Engineer: The target is a phosducin domain-containing protein from Rhabditomorpha: MLMGSKEEREAAQKEAEEDEEDFEMSLEGLKAKRLREMRKIAANRVIEMTDKKQYSDAVDGSSAYLLCVLIYEPDSEECDHATRILKILAADYQKTKFVRATSTLLGMSIAFKTNGVPCLQFYSNGNLIGNFVRIPSILGHDYDDKRLTKFLRGQHIDLLAGGYATDSESESQDDD

The starting binder is a nanobody: EVQLVESGGGLVQAGGSLRLSCVASGITIEDHFLAWYRQPPGNERDWVATIFLDIIQYADSVKGRFTVSRDNAKNTLYLQMNSLEPEDTATYYCWDQNDLIWGQGTLVTVSS

Co-folded model of the target and the binder:
Amino acid sequence: MLMGSKEEREAAQKEAEEDEEDFEMSLEGLKAKRLREMRKIAANRVIEMTDKKQYSDAVDGSSAYLLCVLIYEPDSEECDHATRILKILAADYQKTKFVRATSTLLGMSIAFKTNGVPCLQFYSNGNLIGNFVRIPSILGHDYDDKRLTKFLRGQHIDLLAGGYATDSESESQDDD
Amino acid sequence: EVQLVESGGGLVQAGGSLRLSCVASGITIEDHFLAWYRQPPGNERDWVATIFLDIIQYADSVKGRFTVSRDNAKNTLYLQMNSLEPEDTATYYCWDQNDLIWGQGTLVTVSS
Repeated sequence: MLMGSKEEREAAQKEAEEDEEDFEMSLEGLKAKRLREMRKIAANRVIEMTDKKQYSDAVDGSSAYLLCVLIYEPDSEECDHATRILKILAADYQKTKFVRATSTLLGMSIAFKTNGVPCLQFYSNGNLIGNFVRIPSILGHDYDDKRLTKFLRGQHIDLLAGGYATDSESESQDDD
Repeated sequence: EVQLVESGGGLVQAGGSLRLSCVASGITIEDHFLAWYRQPPGNERDWVATIFLDIIQYADSVKGRFTVSRDNAKNTLYLQMNSLEPEDTATYYCWDQNDLIWGQGTLVTVSS
């Protein structure tokens, strides 16, 4: 039966939470908690979507963040590359939420699985502000995070501000 | 088998209106990511409008004048174009991103 393993996990979680609370009351505990939160954000930086409702929910939440959706397929080196680039960006841009979904999940055809991935979409305040089919055809196969960020800024998408860059088409790098 | 066919283009005076249709056959386009693009003579295709789920977006140059819509019962994507300007002269294409399929285009000419 499943009860023993659930109860054991819950008990272990409760004990960890209690120990964590005592440690967090110290100054060193507060610093450690902040670091764990930052590492947890980085570790979960490109969140896999498993149904279309999660896509809709993420879009609905894009009033609180810029949403970046990677549409991908597994076993594709180009999609693996795109995922690696997004993980780098997720560590640098906390106002942008990065998610990914397979093209199959989103109802895309076999032609899209072959010729459309990796695809990046951007949402702000529920609005699609960028839609870039087959990124390697736009940026080449060896693009890095800086080239992708520069391209996005030219498309009025600012990962740092977490939204549309309306006031300056050439000034994205004055971030202090 | 899967085919997108645009219609409704033609010659119109500046300030006039046209309604373009894109009829899909061989596939149902409900819930698809659909878009209108246009290609002015001698230029590249420019994005015009997108509809996906309940999300609708327009290029700045057409906001307030163009309306995209979808009729699932007729498996058809529409573009209502009002207050047409000579700069709107182009071949208009529908795009189904789910299938990576273009229509063959319909020519719109706006005369001054």

Where does it sit?

Analyst: On a site made of target helix residues such as Y55, D60 and F112, strand residues such as L128 and N131, and loops including G107 to S109. Numbering is sequential along each chain, not an antibody scheme. All structures and outcomes here are computed, not measured. Each step is compared with the best design so far, the reference.

Engineer: Binder Q57, in CDR2, rests on target L128 and hydrogen-bonds to its backbone. How does Q57K change affinity?

Analyst: Predicted affinity rises sharply, and this becomes the reference. K57 lies against target G126 and forms a salt bridge with target D60. That charge pairing, unavailable to glutamine, probably explains the gain.

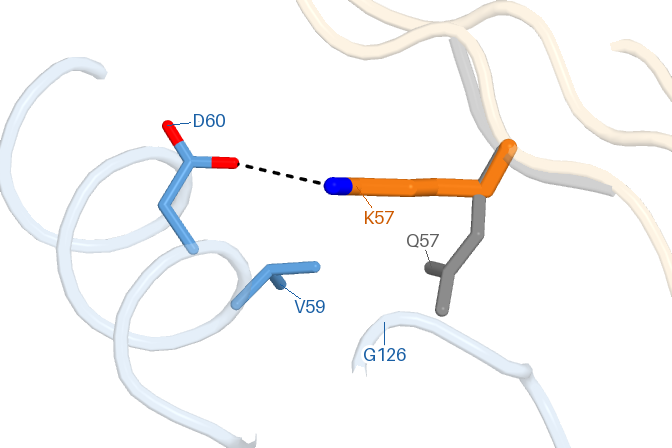
Q57K beside target V59, D60 and G126, with the old side chain gray (overlaid on the new pose), the new one orange and target residues blue. The close-ups each come from a single predicted structure, whose polar contacts are dashed; some don't hold up in repeat predictions, and the text doesn't count them.

Engineer: In this reference, binder I55 contacts target Y55, S56 and V59, while L100 in CDR3 contacts target F112, N115, G116 and V133. Does I55F/L100T bind more tightly?

Analyst: No, much less tightly in the prediction, with no reliable pose. Phenylalanine may crowd the helix, or threonine may cover too little nonpolar surface. The pair doesn't separate them.

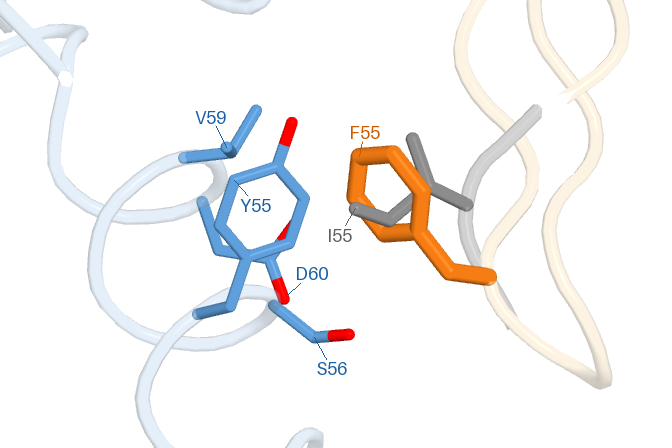
I55F with target Y55, S56, V59 and D60.

Engineer: Also in CDR3, Q97 touches target M108 and F112 and hydrogen-bonds to N131, while D99 hydrogen-bonds to target S109. Does Q97M/D99N lose affinity?

Analyst: Yes, the predicted loss is large. M97 keeps the packing but not the hydrogen bond, and N99 only grazes S109. Either lost polar contact could matter.

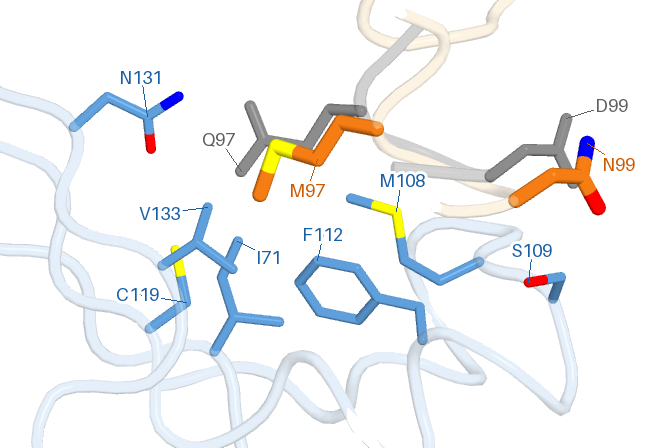
Q97M/D99N with target residues including M108, S109, F112 and N131.

Engineer: Does Q97M alone, replacing that amide beside target N131, make the binder stickier?

Analyst: No, it is predicted to be far less sticky. M97 touches target F112 and N131, but cannot replace the amide's hydrogen bond, the likely cause. Elsewhere, binder K57 loses its salt bridge, and binder W47 and F52 lose contact with target N127 and L106, respectively.

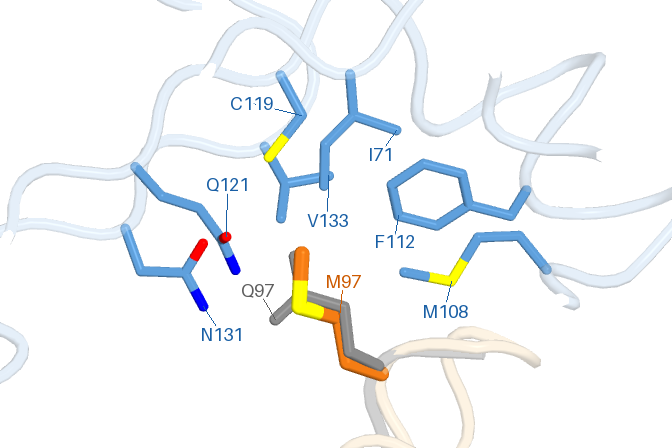
Q97M with target residues including M108, F112 and N131.

Engineer: Binder Y58 in CDR2 brushes target N127, and L100 lies against the patch around target F112. Would you expect Y58K/L100Y to help engagement?

Analyst: No, it should hinder it badly, and no convincing pose emerges. Tyrosine may be too bulky for leucine's place, though the new charge at 58 could also be responsible.

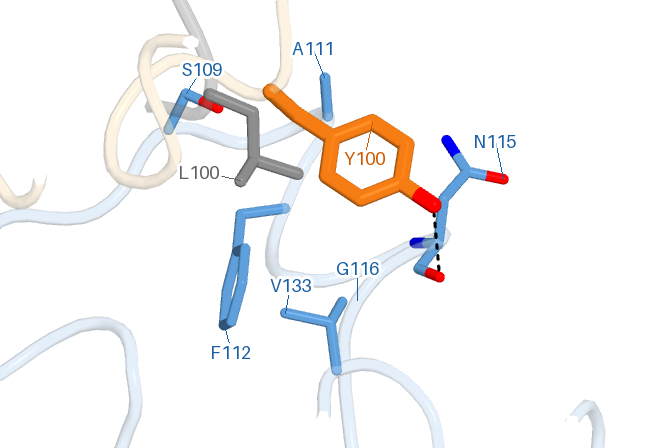
L100Y with target residues including F112, N115, G116 and V133.

Engineer: Binder F33, in CDR1, leans on target L128. Which way does F33T shift affinity?

Analyst: Downward; predicted affinity drops steeply, and the binder's placement becomes uncertain. A small, polar threonine probably cannot cover that leucine as the ring does.

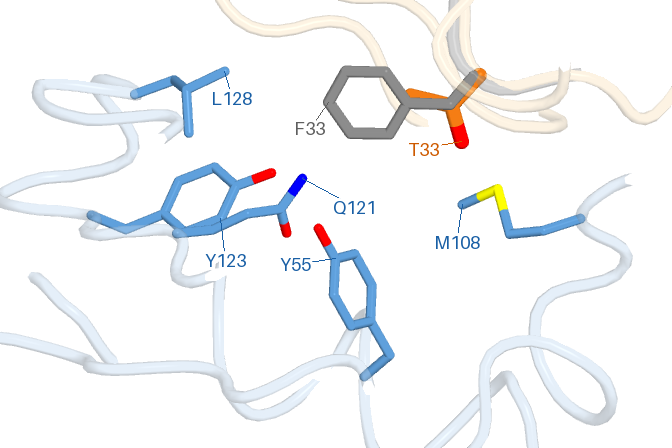
F33T, overlaid on the reference pose, with target residues including Y123 and L128.

Engineer: Besides F33 on target L128, there is binder F52, in CDR2, against target Y55 and L106. What does F33Y/F52M do?

Analyst: Predicted affinity falls a long way, without a dependable pose. The added hydroxyl may suit nonpolar surroundings poorly, or flexible methionine may pack less well than a flat ring. Neither mutation can be singled out.

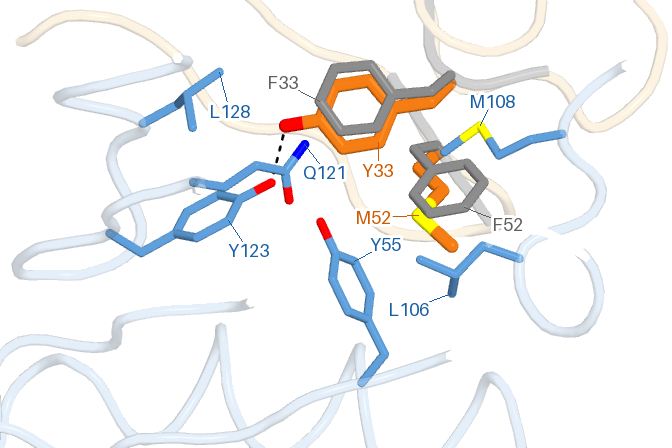
F33Y/F52M with target residues including Y55, L106 and L128.

Engineer: Binder H32, in CDR1, has no persistent contact with the target. Does H32N bind more tightly?

Analyst: No, less tightly, as modelled. N32 makes no lasting contact either, but binder D99 loses its hydrogen bond to target S109. Local contacts don't explain this, though an indirect effect on loop shape is possible.

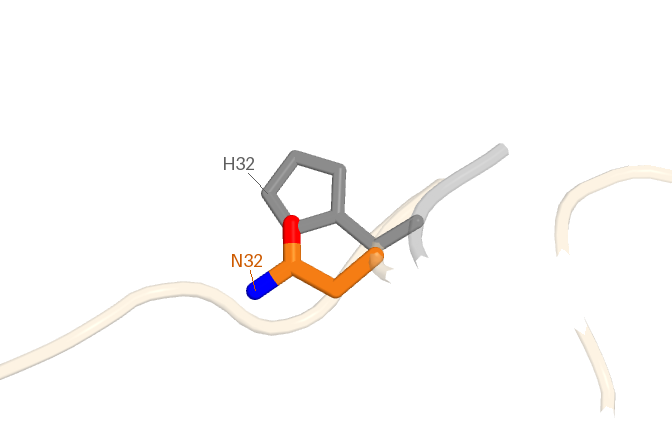
H32N, with no target residue near enough to draw.

Engineer: Back to binder D99 and its hydrogen bond to target S109. Does D99N alone lose affinity?

Analyst: Yes, predicted affinity is lost, although less than when Q97M accompanies it. N99 still bonds to S109, so the contacts give no clear answer. A charged carboxylate may simply be the stronger acceptor.

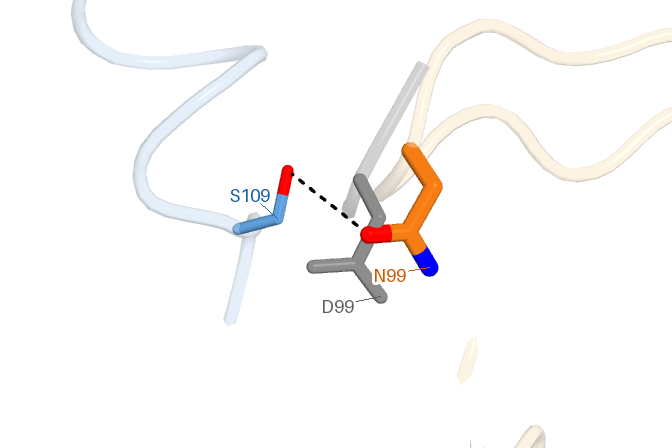
D99N with target S109.

Engineer: Binder K57 pairs with target D60 and touches G126. Does K57Y make the binder stickier?

Analyst: No, far less sticky by prediction. Y57 packs against target V59, D60 and G126, and hydrogen-bonds to D60 and the S56 backbone. Yet the salt bridge is gone, as is binder D99's bond to target S109. With lysine ahead of both glutamine and tyrosine, positive charge seems to matter more here than extra contact.

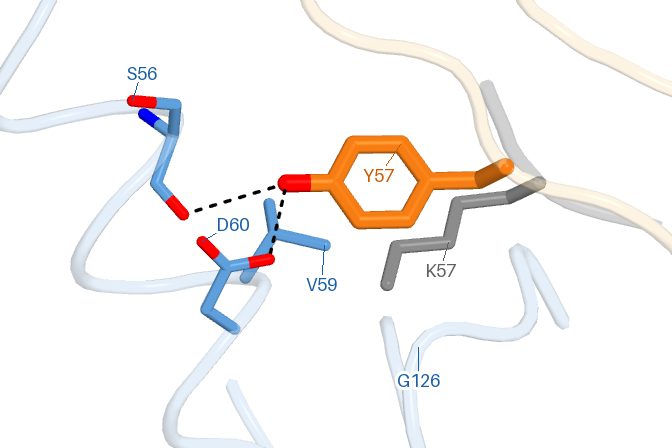
K57Y with target S56, V59, D60 and G126.

Engineer: Binder N98 touches target M108, hydrogen-bonds to the G107 backbone, and bonds through its own backbone to S109, which is also D99's partner. Should N98Y/D99E help engagement?

Analyst: No, it should hinder it severely, and the pose is no longer trustworthy. Both side chains grow, which may prevent the close approach that backbone hydrogen bonds need. Their separate effects are unknown.

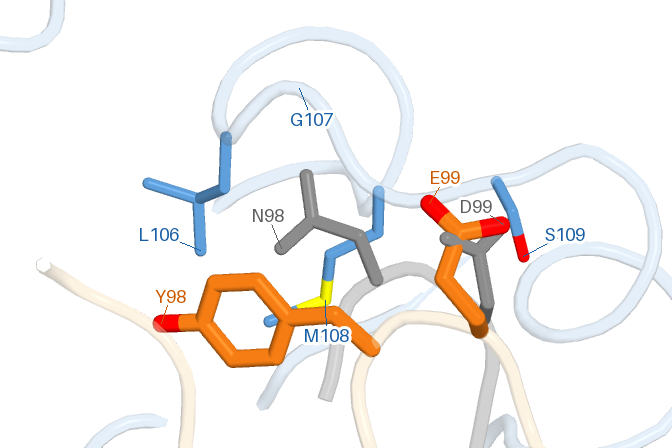
N98Y/D99E with target L106, G107, M108 and S109.

Engineer: Binder L100 covers target F112, N115, G116 and V133. In which direction does L100N move affinity?

Analyst: Downward; affinity likely drops a great deal, with no well-defined pose. Asparagine is close to leucine in size but polar, so this patch probably needs a hydrophobic partner. That fits the pairs containing threonine or tyrosine here, though their other mutations cloud the comparison.

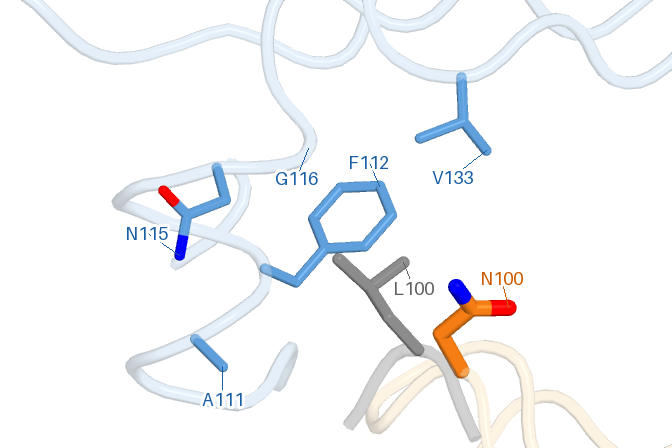
L100N with target A111, F112, N115, G116 and V133.

Engineer: Binder I56, in CDR2, makes no regular target contact, while D99 bonds to target S109. What happens with I56T/D99N?

Analyst: Predicted affinity falls heavily. T56 also stays clear of the target, and N99 touches S109 without the hydrogen bond. The drop exceeds that of D99N alone, suggesting I56T adds a cost in this combination, perhaps by changing how CDR2 is supported.

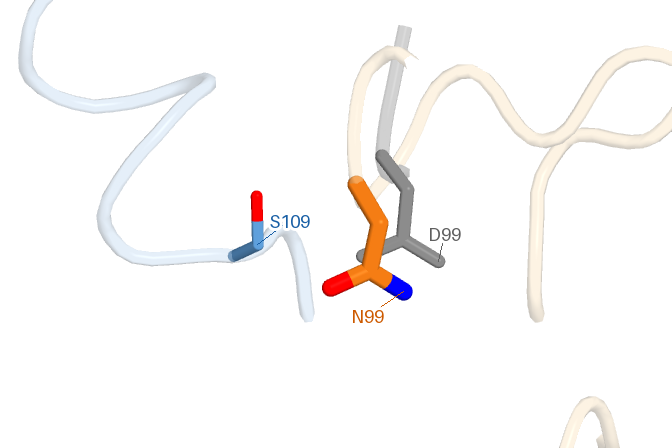
The D99N mutation of I56T/D99N, with target S109.

Engineer: In CDR2, D54 hydrogen-bonds to target S56, and I55 lies against target Y55, S56 and V59. Does D54G/I55V bind more tightly?

Analyst: Yes, it is predicted to bind more tightly, and it becomes the reference, retaining K57. G54 has no stable contact, and V55 only skims target S56 and D60. Meanwhile, binder L53 gains packing against target Y55, and the binder's own D60, in the framework, gains a backbone hydrogen bond to target N127. Smaller residues may let the loop settle better, or removing an acid near target D60 may help. Neither mutation earns the credit alone.

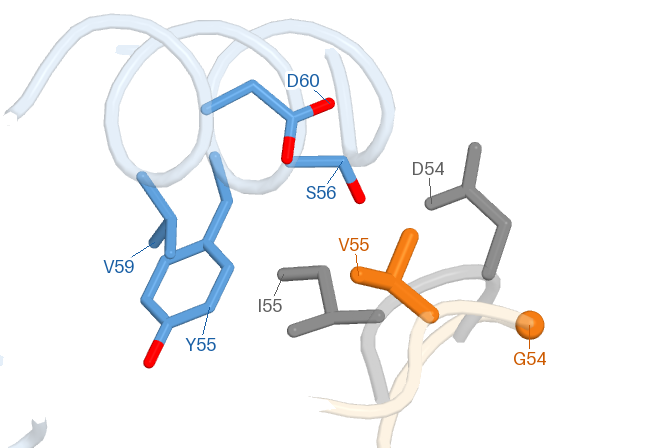
D54G/I55V with target Y55, S56, V59 and D60.

Engineer: Now binder V55 just reaches target S56 and D60, while Q97 still touches target M108 and F112 and bonds to N131. Does V55I/Q97M lose affinity?

Analyst: Yes, a large loss is predicted. I55 packs against target Y55 and S56, M97 against target M108, F112 and N131, and binder W95 picks up target N131 and V133. But the hydrogen bond from position 97 disappears, along with binder N98's backbone-to-backbone bond to target S109. Q97M is the likelier cause, given its earlier result alone, so this says little about V55I.

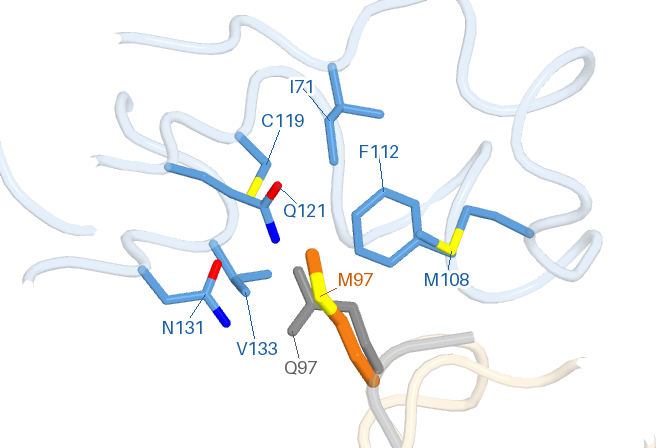
The Q97M mutation of V55I/Q97M, with target residues including M108, F112 and N131.

Engineer: Which design is best overall?

Analyst: D54G/I55V/Q57K, which has a confidently modelled interface and far higher predicted affinity than the start: EVQLVESGGGLVQAGGSLRLSCVASGITIEDHFLAWYRQPPGNERDWVATIFLGVIKYADSVKGRFTVSRDNAKNTLYLQMNSLEPEDTATYYCWDQNDLIWGQGTLVTVSS

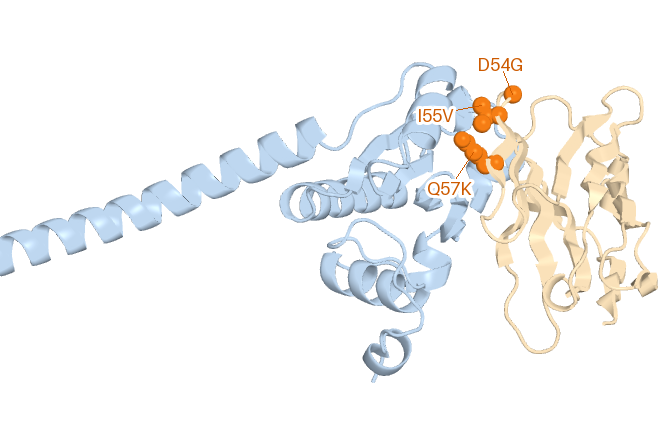
The final complex, with the target pale blue, the binder pale orange and side chains that differ from the start as orange spheres.

Engineer: What does this target want from a binder?

Analyst: The predictions favor lysine at binder 57 facing target D60, glutamine at 97 bonding to target N131, and aspartate at 99 beside target S109. They favor hydrophobic cover from binder F33 on target L128, and from L100 on target F112 and V133. Binder F52 against target Y55 and L106, and N98 along the target's G107 to S109 loop, also look worth keeping, though each is changed only in a pair. Glycine and valine at binder 54 and 55 are favored together.

The predictions argue against small polar residues at binder 33 or 100, and against trading the charge at 57 or the hydrogen bond at 97 for more packing. Even residues away from the target, such as binder H32, may not be free to change.